The target is a YdhG-like domain-containing protein from Cytophagales, and the sequence shown may be just one domain of it.

Target sequence: MYLSQIRVASLPPNIVGMKTLDNFYASLPDATQSCLLALRDLILAQSERLTPAWKWNTPFFDYKGRYLFYLSARHKKLDCPYIGVVNGNEFDHPALTLGNRAQIKIMFINPEEDLPVEQITEVLQLAMAQRDQPNSRT

The binder is a nanobody of 115 residues, numbered sequentially along its chain rather than by an antibody scheme.

Starting design: EVQLVESGGGLVQTGDSLRLSCAASGSNLIFYAMAWFRQAPGKQRELVARVRAYGPPEYADFAKVRFTISRDTAKQTVYLQMSSLRPEDTAVYYCAVRRSGEDYWGQGTQVTVSS

Co-folded model of the target and the binder:
């Protein structure tokens, strides 16, 4: 299953998946683990309504019970971590790239630099704000 | 708005320990790189230790053995644990953060180590 197609069905919470999520982080090389754990903590800090989840062998973050973000330790081509934004096609930000995906944009993270906290925070807040808007606007 | 408030300084004797605290106010500040600097009378301000969102801390040579920097993300607080203090550690200790190319400093906390 490609991550660009994760919208097909809603999956229930999985308690066994939470143990697998912890093992996913613990199994990463030290530098990558440190980077992804910092990204996880930054994401979770943005709202009490964000919760960690394990879906499609990937660390996800549900916003108000619906998956919105995920982390990848390694992009196949660029060999760096990235943040995935579900429905990122619905807004623009300079740090987000659609590529060949239909509905998911990603933000690459350079693990050799300090976290771009302002850019990450802008992306996360835009995505949550988009989710908070009603479908029909007057 | 960014505010950094240092505390924990005081008068101590040679060989004592102190823990300095830096409370950071501002959205997501604890995820930026944060540092302790010190300035003794008549000397230039110098790095003591730096901690980033991830990866190992950085220490000045004089601090590597005796000082430990750490952070508490939930409290948005950075600490400097100082052990085996010497009179030459007497200085004003400043907390600092660099955000978007701008440096922000606390007002400092005095540490005085007597013989």
């Amino acid at each position: 299953m490609y991550l660009s197609q994760i919208r097909v069905a809603s999956l229930p919470p999985n308690i066994v998946g939470m143990k697998t999520l912890d093992n996913f982080y613990a199994s990463l090389p030290d530098a990558t683990q440190s980077c992804l754990l910092a990204l996880r903590d930054l994401i979770l800090a943005q709202s009490e309504r964000l919760t960690p989840a394990w879906k499609w062998n990937t660390p996800f973050f549900d916003y108000k019970g619906r998956y919105l973000f995920y982390l990848s330790a390694r992009h196949k081509k660029l060999d760096c971590p990235y943040i995935g934004v579900v429905n990122g096609n619905e807004f623009d930000h300079p740090a987000l790239t659609l590529g060949n995906r239909a509905q998911i944009k990603i933000m690459f993270i350079n693990p050799e630099e300090d976290l771009p906290v302002e850019q990450i925070t802008e992306v996360l807040q835009l995505a949550m704000a988009q989710r908070d808007q009603p479908n029909s606007r007057t | 708005e960014v505010q950094l408030v240092e505390s924990g300084g005081g008068l101590v004797q040679t060989g004592d320990s102190l823990r300095l605290s830096c409370a950071a106010s501002g959205s997501n500040l604890i995820f930026y790189a944060m540092a302790w600097f010190r300035q003794a009378p008549g000397k230039q301000r110098e790095l003591v230790a730096r901690v980033r969102a991830y990866g190992p801390p950085e220490y000045a040579d004089f601090a590597k053995v005796r000082f430990t920097i750490s952070r508490d993300t939930a409290k948005q607080t950075v600490y400097l644990q100082m052990s085996s203090l010497r009179p030459e550690d007497t200085a004003v200790y400043y907390c600092a953060v660099r955000r978007s190319g701008e440096d922000y400093w606390g007002q400092g906390t005095q540490v005085t180590v007597s013989s």

The target's site combines helical residues (S34, C35, A38, D41, L42, A45, Q46, V117, E118 and T121) with a loop running from N110 to L115, so nonpolar side chains lie among acidic ones. All structures and outcomes here are computed, and none has been tested in the laboratory. Each step edits the working design, the best binder so far, and is compared with it.

Step 1. What does R52F, in the binder's CDR2, do to the starting design?

Result: Predicted affinity falls. R52 forms a salt bridge with target D114, whereas the variant has no reliable pose. Phenylalanine offers neither charge nor hydrogen bonds, so it is probably a poor partner for a carboxylate. R52 stays.

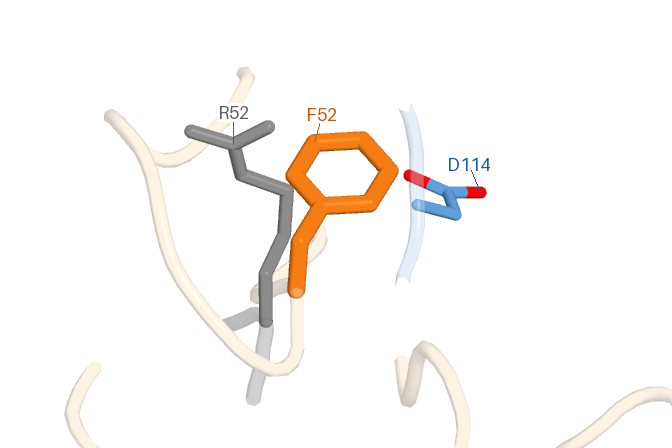
R52F beside target D114, with the old side chain in gray, the new one in orange and the target in blue. Each close-up shows one of several predicted models, with close polar atoms joined by dashes; some don't hold up in repeat predictions, and the text doesn't count them.

Step 2. How does Y54F, which removes a hydroxyl from CDR2, compare?

Result: The ranking is about level. Y54 rests against target S34, C35, A38 and L115 and hydrogen-bonds to the backbone of P111 and E113. F54 loses those bonds but keeps the packing and extends it to P111, which may compensate. The working design keeps Y54.

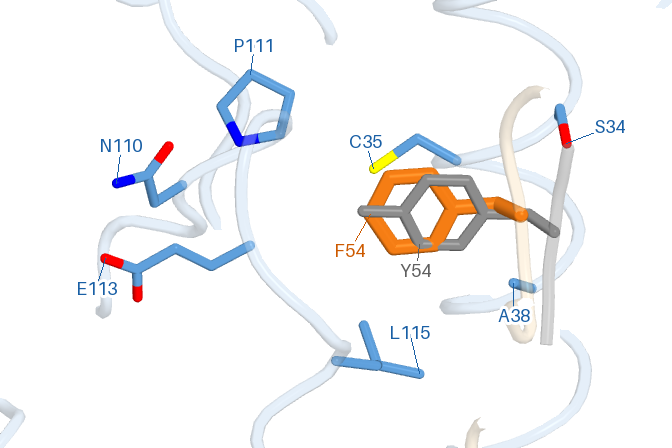
Y54F among target S34, C35, A38, P111, E113 and L115.

Step 3. What happens with Y54H, a smaller, polar ring?

Result: The variant outperforms the working design by a wide margin in silico. H54 packs against target S34, C35, P111 and L115 and keeps the bond to the E113 backbone, giving up the A38 contact and the P111 bond. Histidine can both pack and donate a hydrogen bond, but so can tyrosine, and the contacts do not explain the size of the gain. H54 is carried forward.

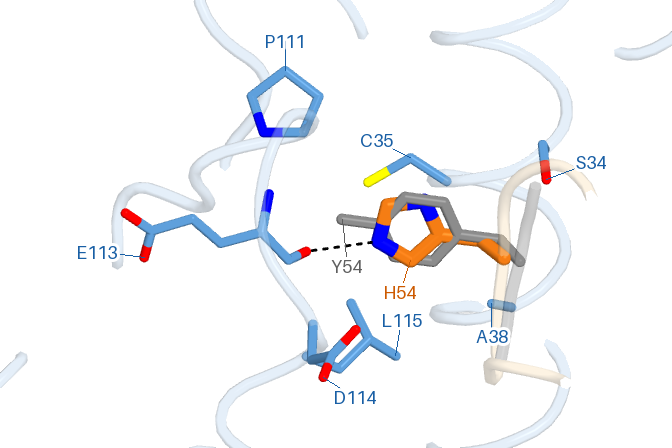
Y54H among target S34, C35, A38, P111, E113 and L115.

Step 4. How does H54E+S100T, spanning CDR2 and CDR3, fare?

Result: Predicted affinity is far lower, with no dependable pose. Before the edits, H54 lies between the target's helix and loop, and S100 hydrogen-bonds to target E118. Glutamate may be repelled by the acidic loop, or threonine's extra methyl may crowd its neighbours, but the effects cannot be separated. Neither edit is kept.

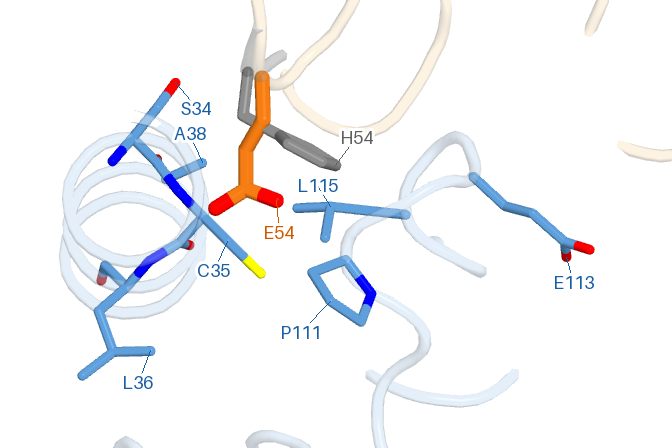
H54E near target S34, C35, P111, E113 and L115, with the variant laid onto the earlier design's pose.

Step 5. What follows from R99N in CDR3?

Result: The design ranks far worse. Both side chains only graze target E118, so direct contacts do not account for the drop. Losing a positive charge near an acidic surface is one possible cause. R99 remains.

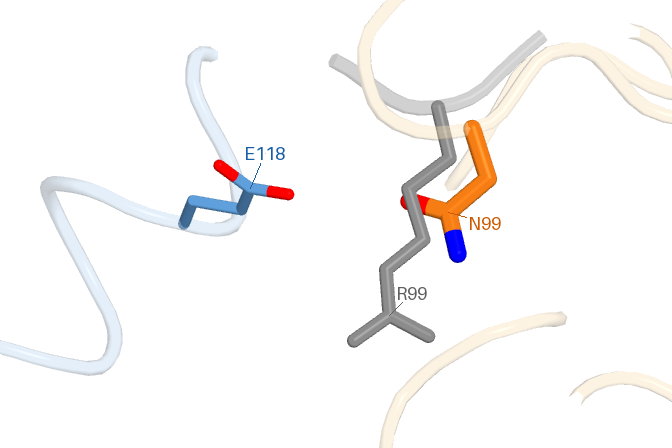
R99N near target E118.

Step 6. What is the effect of A53G in CDR2?

Result: Predicted affinity falls steeply. A53 sets its methyl against target L115, while G53 loses that contact and merely brushes A38. Less nonpolar contact and a more flexible backbone could both contribute. A53 is retained.

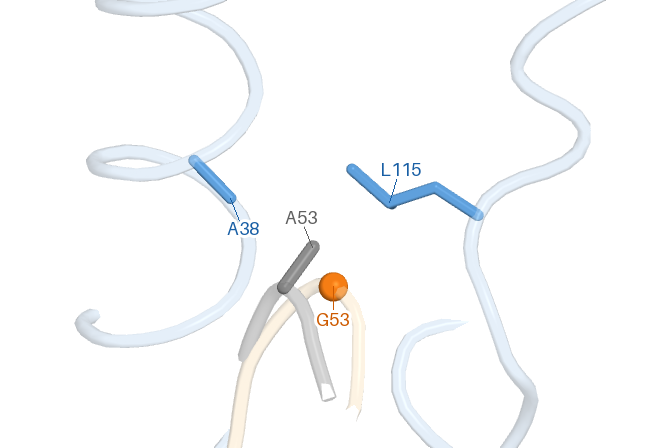
A53G beside target A38 and L115.

Step 7. How does F31L, in CDR1, turn out?

Result: It underperforms badly in silico. F31 lies across target D41, L42, A45 and V117, and with leucine the complex cannot be modelled with confidence. A smaller, branched side chain probably covers this largely nonpolar patch less well than a flat ring. F31 stays.

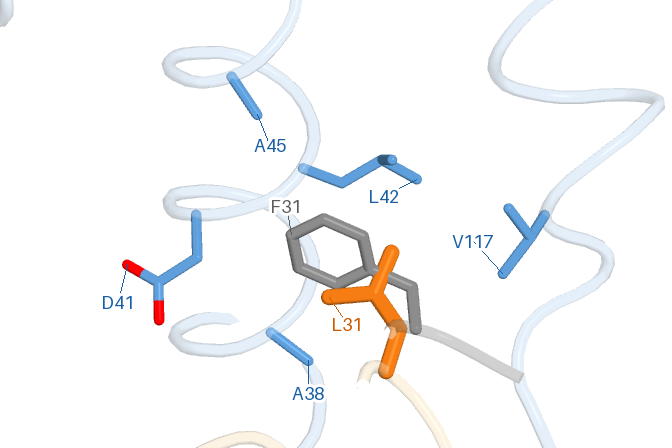
F31L against target D41, L42, A45 and V117.

Step 8. What does H54M, a flexible chain in place of the ring, do?

Result: The variant ranks worse. M54 packs against target C35, P111, D114 and L115, but the S34 contact and the bond to the E113 backbone disappear, as does binder R52's packing against D114. Since phenylalanine matches tyrosine without hydrogen bonds, the missing ring may matter as well as the missing bond. H54 remains.

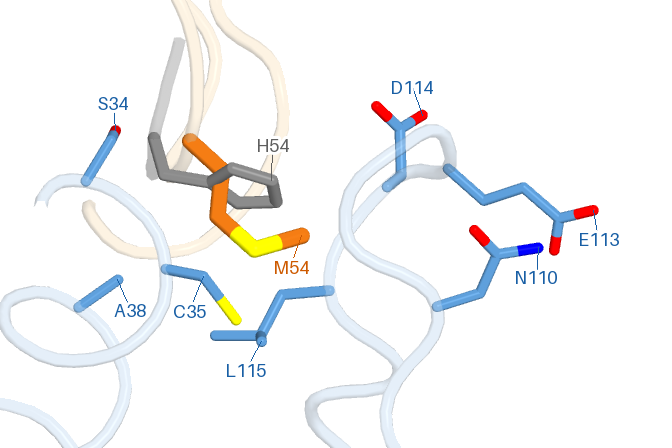
H54M among target S34, C35, E113, D114 and L115.

Step 9. Where does Y32R, in CDR1, leave the design?

Result: Predicted affinity is lower. R32 keeps tyrosine's contact with target V117 and adds a salt bridge to E118. However, binder N28 loses its hydrogen bond to target T121, and binder F31 loses contact with V117. The new charge pair apparently does not make up for the changes around it, and Y32 is kept.

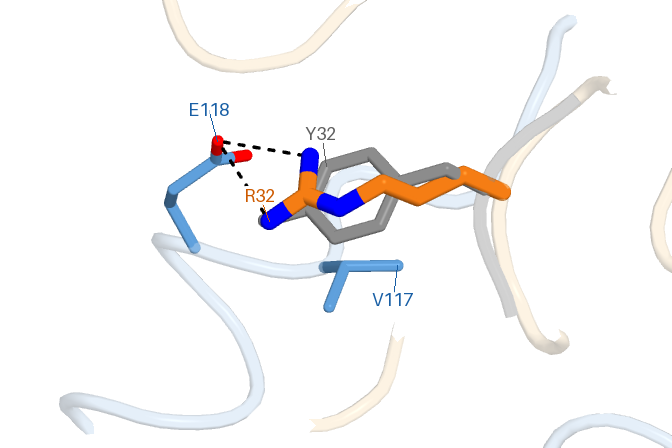
Y32R beside target V117 and E118.

Step 10. How does A53V, a bulkier side chain in CDR2, compare?

Result: It ranks far worse. Alanine fits against target L115, whereas valine yields no trustworthy pose. Together with the glycine result, this suggests a position suited to a small side chain with little room to spare. A53 stays.

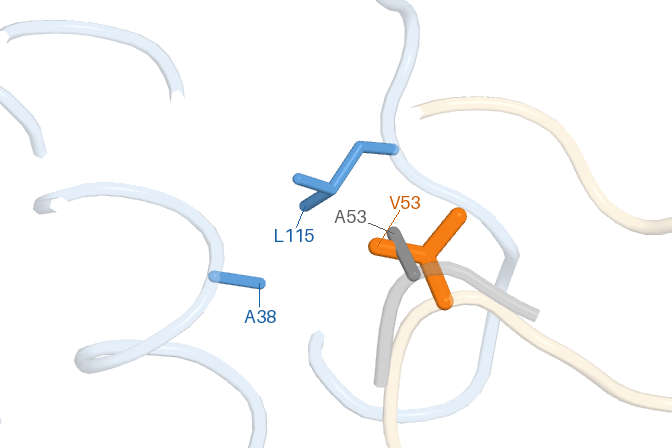
A53V beside target A38 and L115.

Step 11. What comes of F31M?

Result: Predicted affinity falls sharply, and the binder's placement becomes uncertain. Methionine is nonpolar and adaptable, but like leucine it lacks the flat face that F31 presents to target D41, L42, A45 and V117. Hydrophobicity alone seems insufficient, and the edit is dropped.

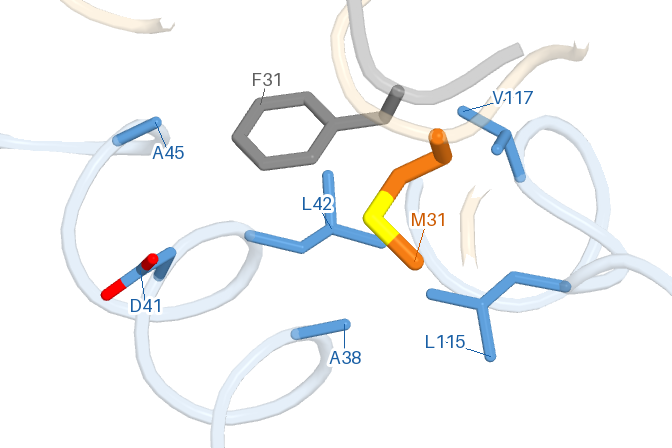
M31 replacing F31 near target D41, L42, A45 and V117, with the variant laid onto the earlier design's pose.

Step 12. And what of F31Y, which adds a hydroxyl to the ring?

Result: The variant greatly underperforms in silico, again without a reliable pose. The hydroxyl may be too bulky or too polar for the target patch around L42 and V117. All three replacements point to a close fit for phenylalanine itself, which remains.

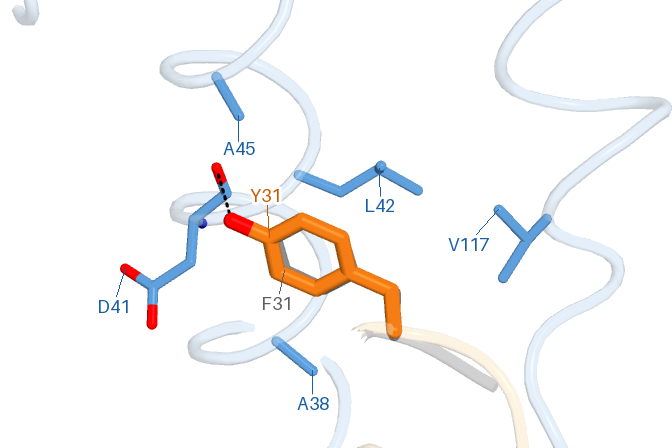
F31Y against target D41, L42, A45 and V117.

Step 13. What does N28L+R52H, spanning CDR1 and CDR2, do?

Result: Predicted affinity rises. L28 keeps asparagine's contact with target L42 and trades hydrogen bonds to Q46 and T121 for packing against V117, a natural partner for leucine. H52 still lies against target D114, with a hydrogen bond replacing the salt bridge, so a polar partner may suffice there. Binder S100 gains a backbone hydrogen bond to target E118, while binder F31 and A53 lose contact with target V117 and L115, respectively. Neither edit can be credited alone, and both are carried forward.

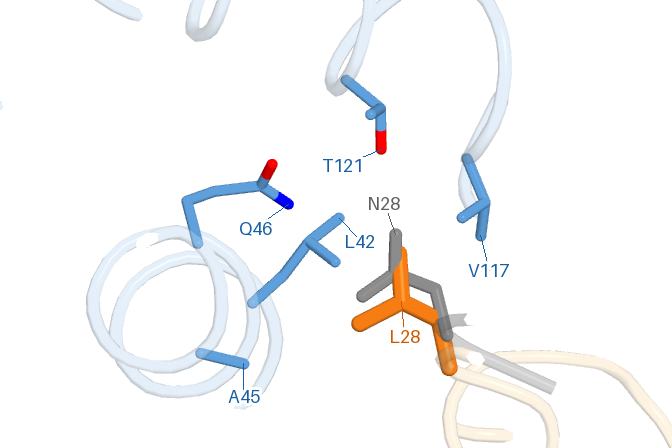
N28L among target L42, A45, Q46, V117 and T121.

Step 14. How does I30V, a small trim in CDR1, fare?

Result: The design ranks far worse and has no dependable pose. I30 makes no lasting contact with the target, so the contacts offer no explanation. It may support the loop that presents binder L28 and F31. I30 is retained.

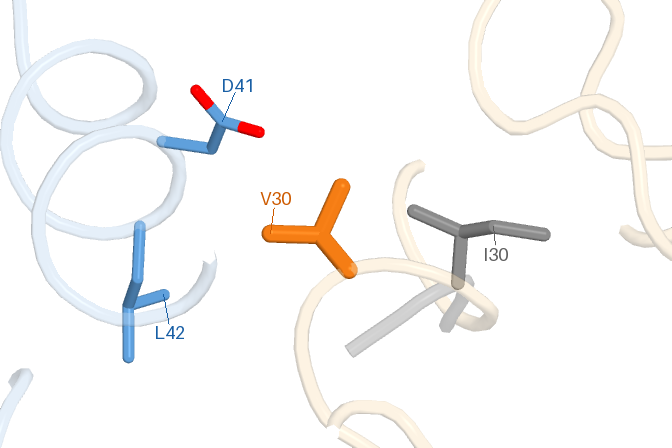
I30V near target D41 and L42, with the variant laid onto the earlier design's pose.

Step 15. What is the effect of P56A in CDR2?

Result: Predicted affinity is higher. Neither residue consistently touches the target, but binder A53 regains contact with target L115, while binder S100 loses its backbone bond to target E118. Removing proline's constraint may let CDR2 settle differently. A56 joins the working design.

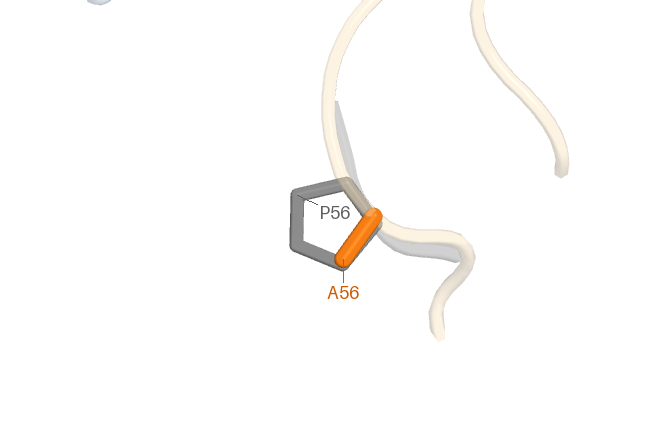
P56A, with no target residue close enough to be drawn.

Step 16. How does H54Y+G55L, at neighbouring CDR2 positions, compare?

Result: The pair ranks better. Y54 keeps histidine's contacts and adds packing against target A38 and a hydrogen bond to the P111 backbone. L55 gives up glycine's backbone bond to target S34 and lies along E112, E113 and D114. Binder S100 recovers its backbone bond to target E118, and binder A53 again loses target L115. Histidine far outranked tyrosine earlier, so the preference may depend on the surrounding residues, although neither edit is isolated here. Both are kept.

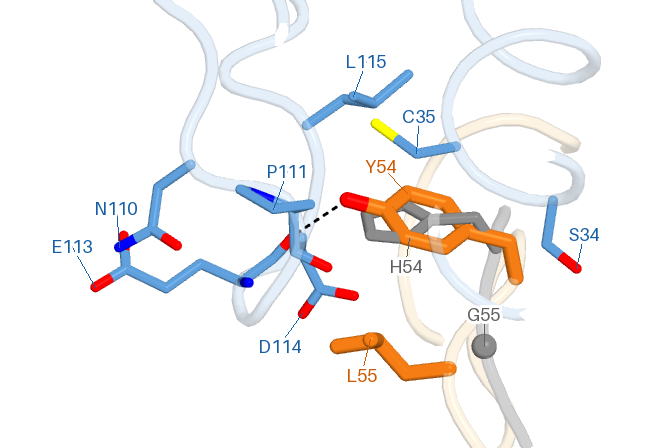
H54Y+G55L near target S34, C35, P111, E113, D114 and L115.

This is the best design overall. It differs from the start by N28L+R52H+G55L+P56A, ranks far better, and has a confidently predicted interface.

Final design: EVQLVESGGGLVQTGDSLRLSCAASGSLLIFYAMAWFRQAPGKQRELVARVHAYLAPEYADFAKVRFTISRDTAKQTVYLQMSSLRPEDTAVYYCAVRRSGEDYWGQGTQVTVSS

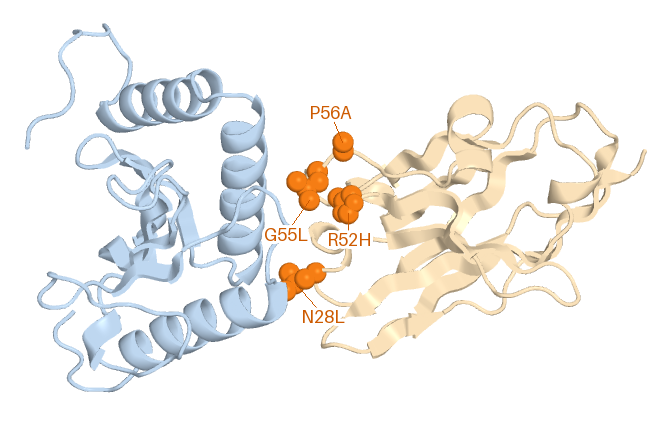
The final complex, with the target in pale blue, the binder in pale orange and side chains that differ from the start as orange spheres.

What, then, does this target want from a binder? On its helical patch, the predictions favor phenylalanine at binder position 31, covering target D41, L42 and A45. Binder L28, tested only alongside H52, packs against target L42 and V117. Binder Y32 contacts target V117 and E118, and both it and binder S100 hydrogen-bond to E118.

Toward the target's loop, the predictions favor a hydrogen-bond donor at binder position 52, histidine or arginine, facing D114. Position 54 does best with a ring that packs between target C35, P111 and L115 and can bond to the loop's backbone: histidine beside binder G55, or tyrosine paired with L55. Alanine is favored at binder positions 53 and 56, and I30 and R99 are worth keeping despite little direct contact.

The predictions argue against leucine, methionine or tyrosine at binder position 31, arginine at 32, phenylalanine at 52, glycine or valine at 53, methionine at 54, and the pair H54E+S100T. They also caution against judging an edit by its own contacts alone, since a new salt bridge can accompany a worse ranking and a residue away from the interface can shift the outcome either way.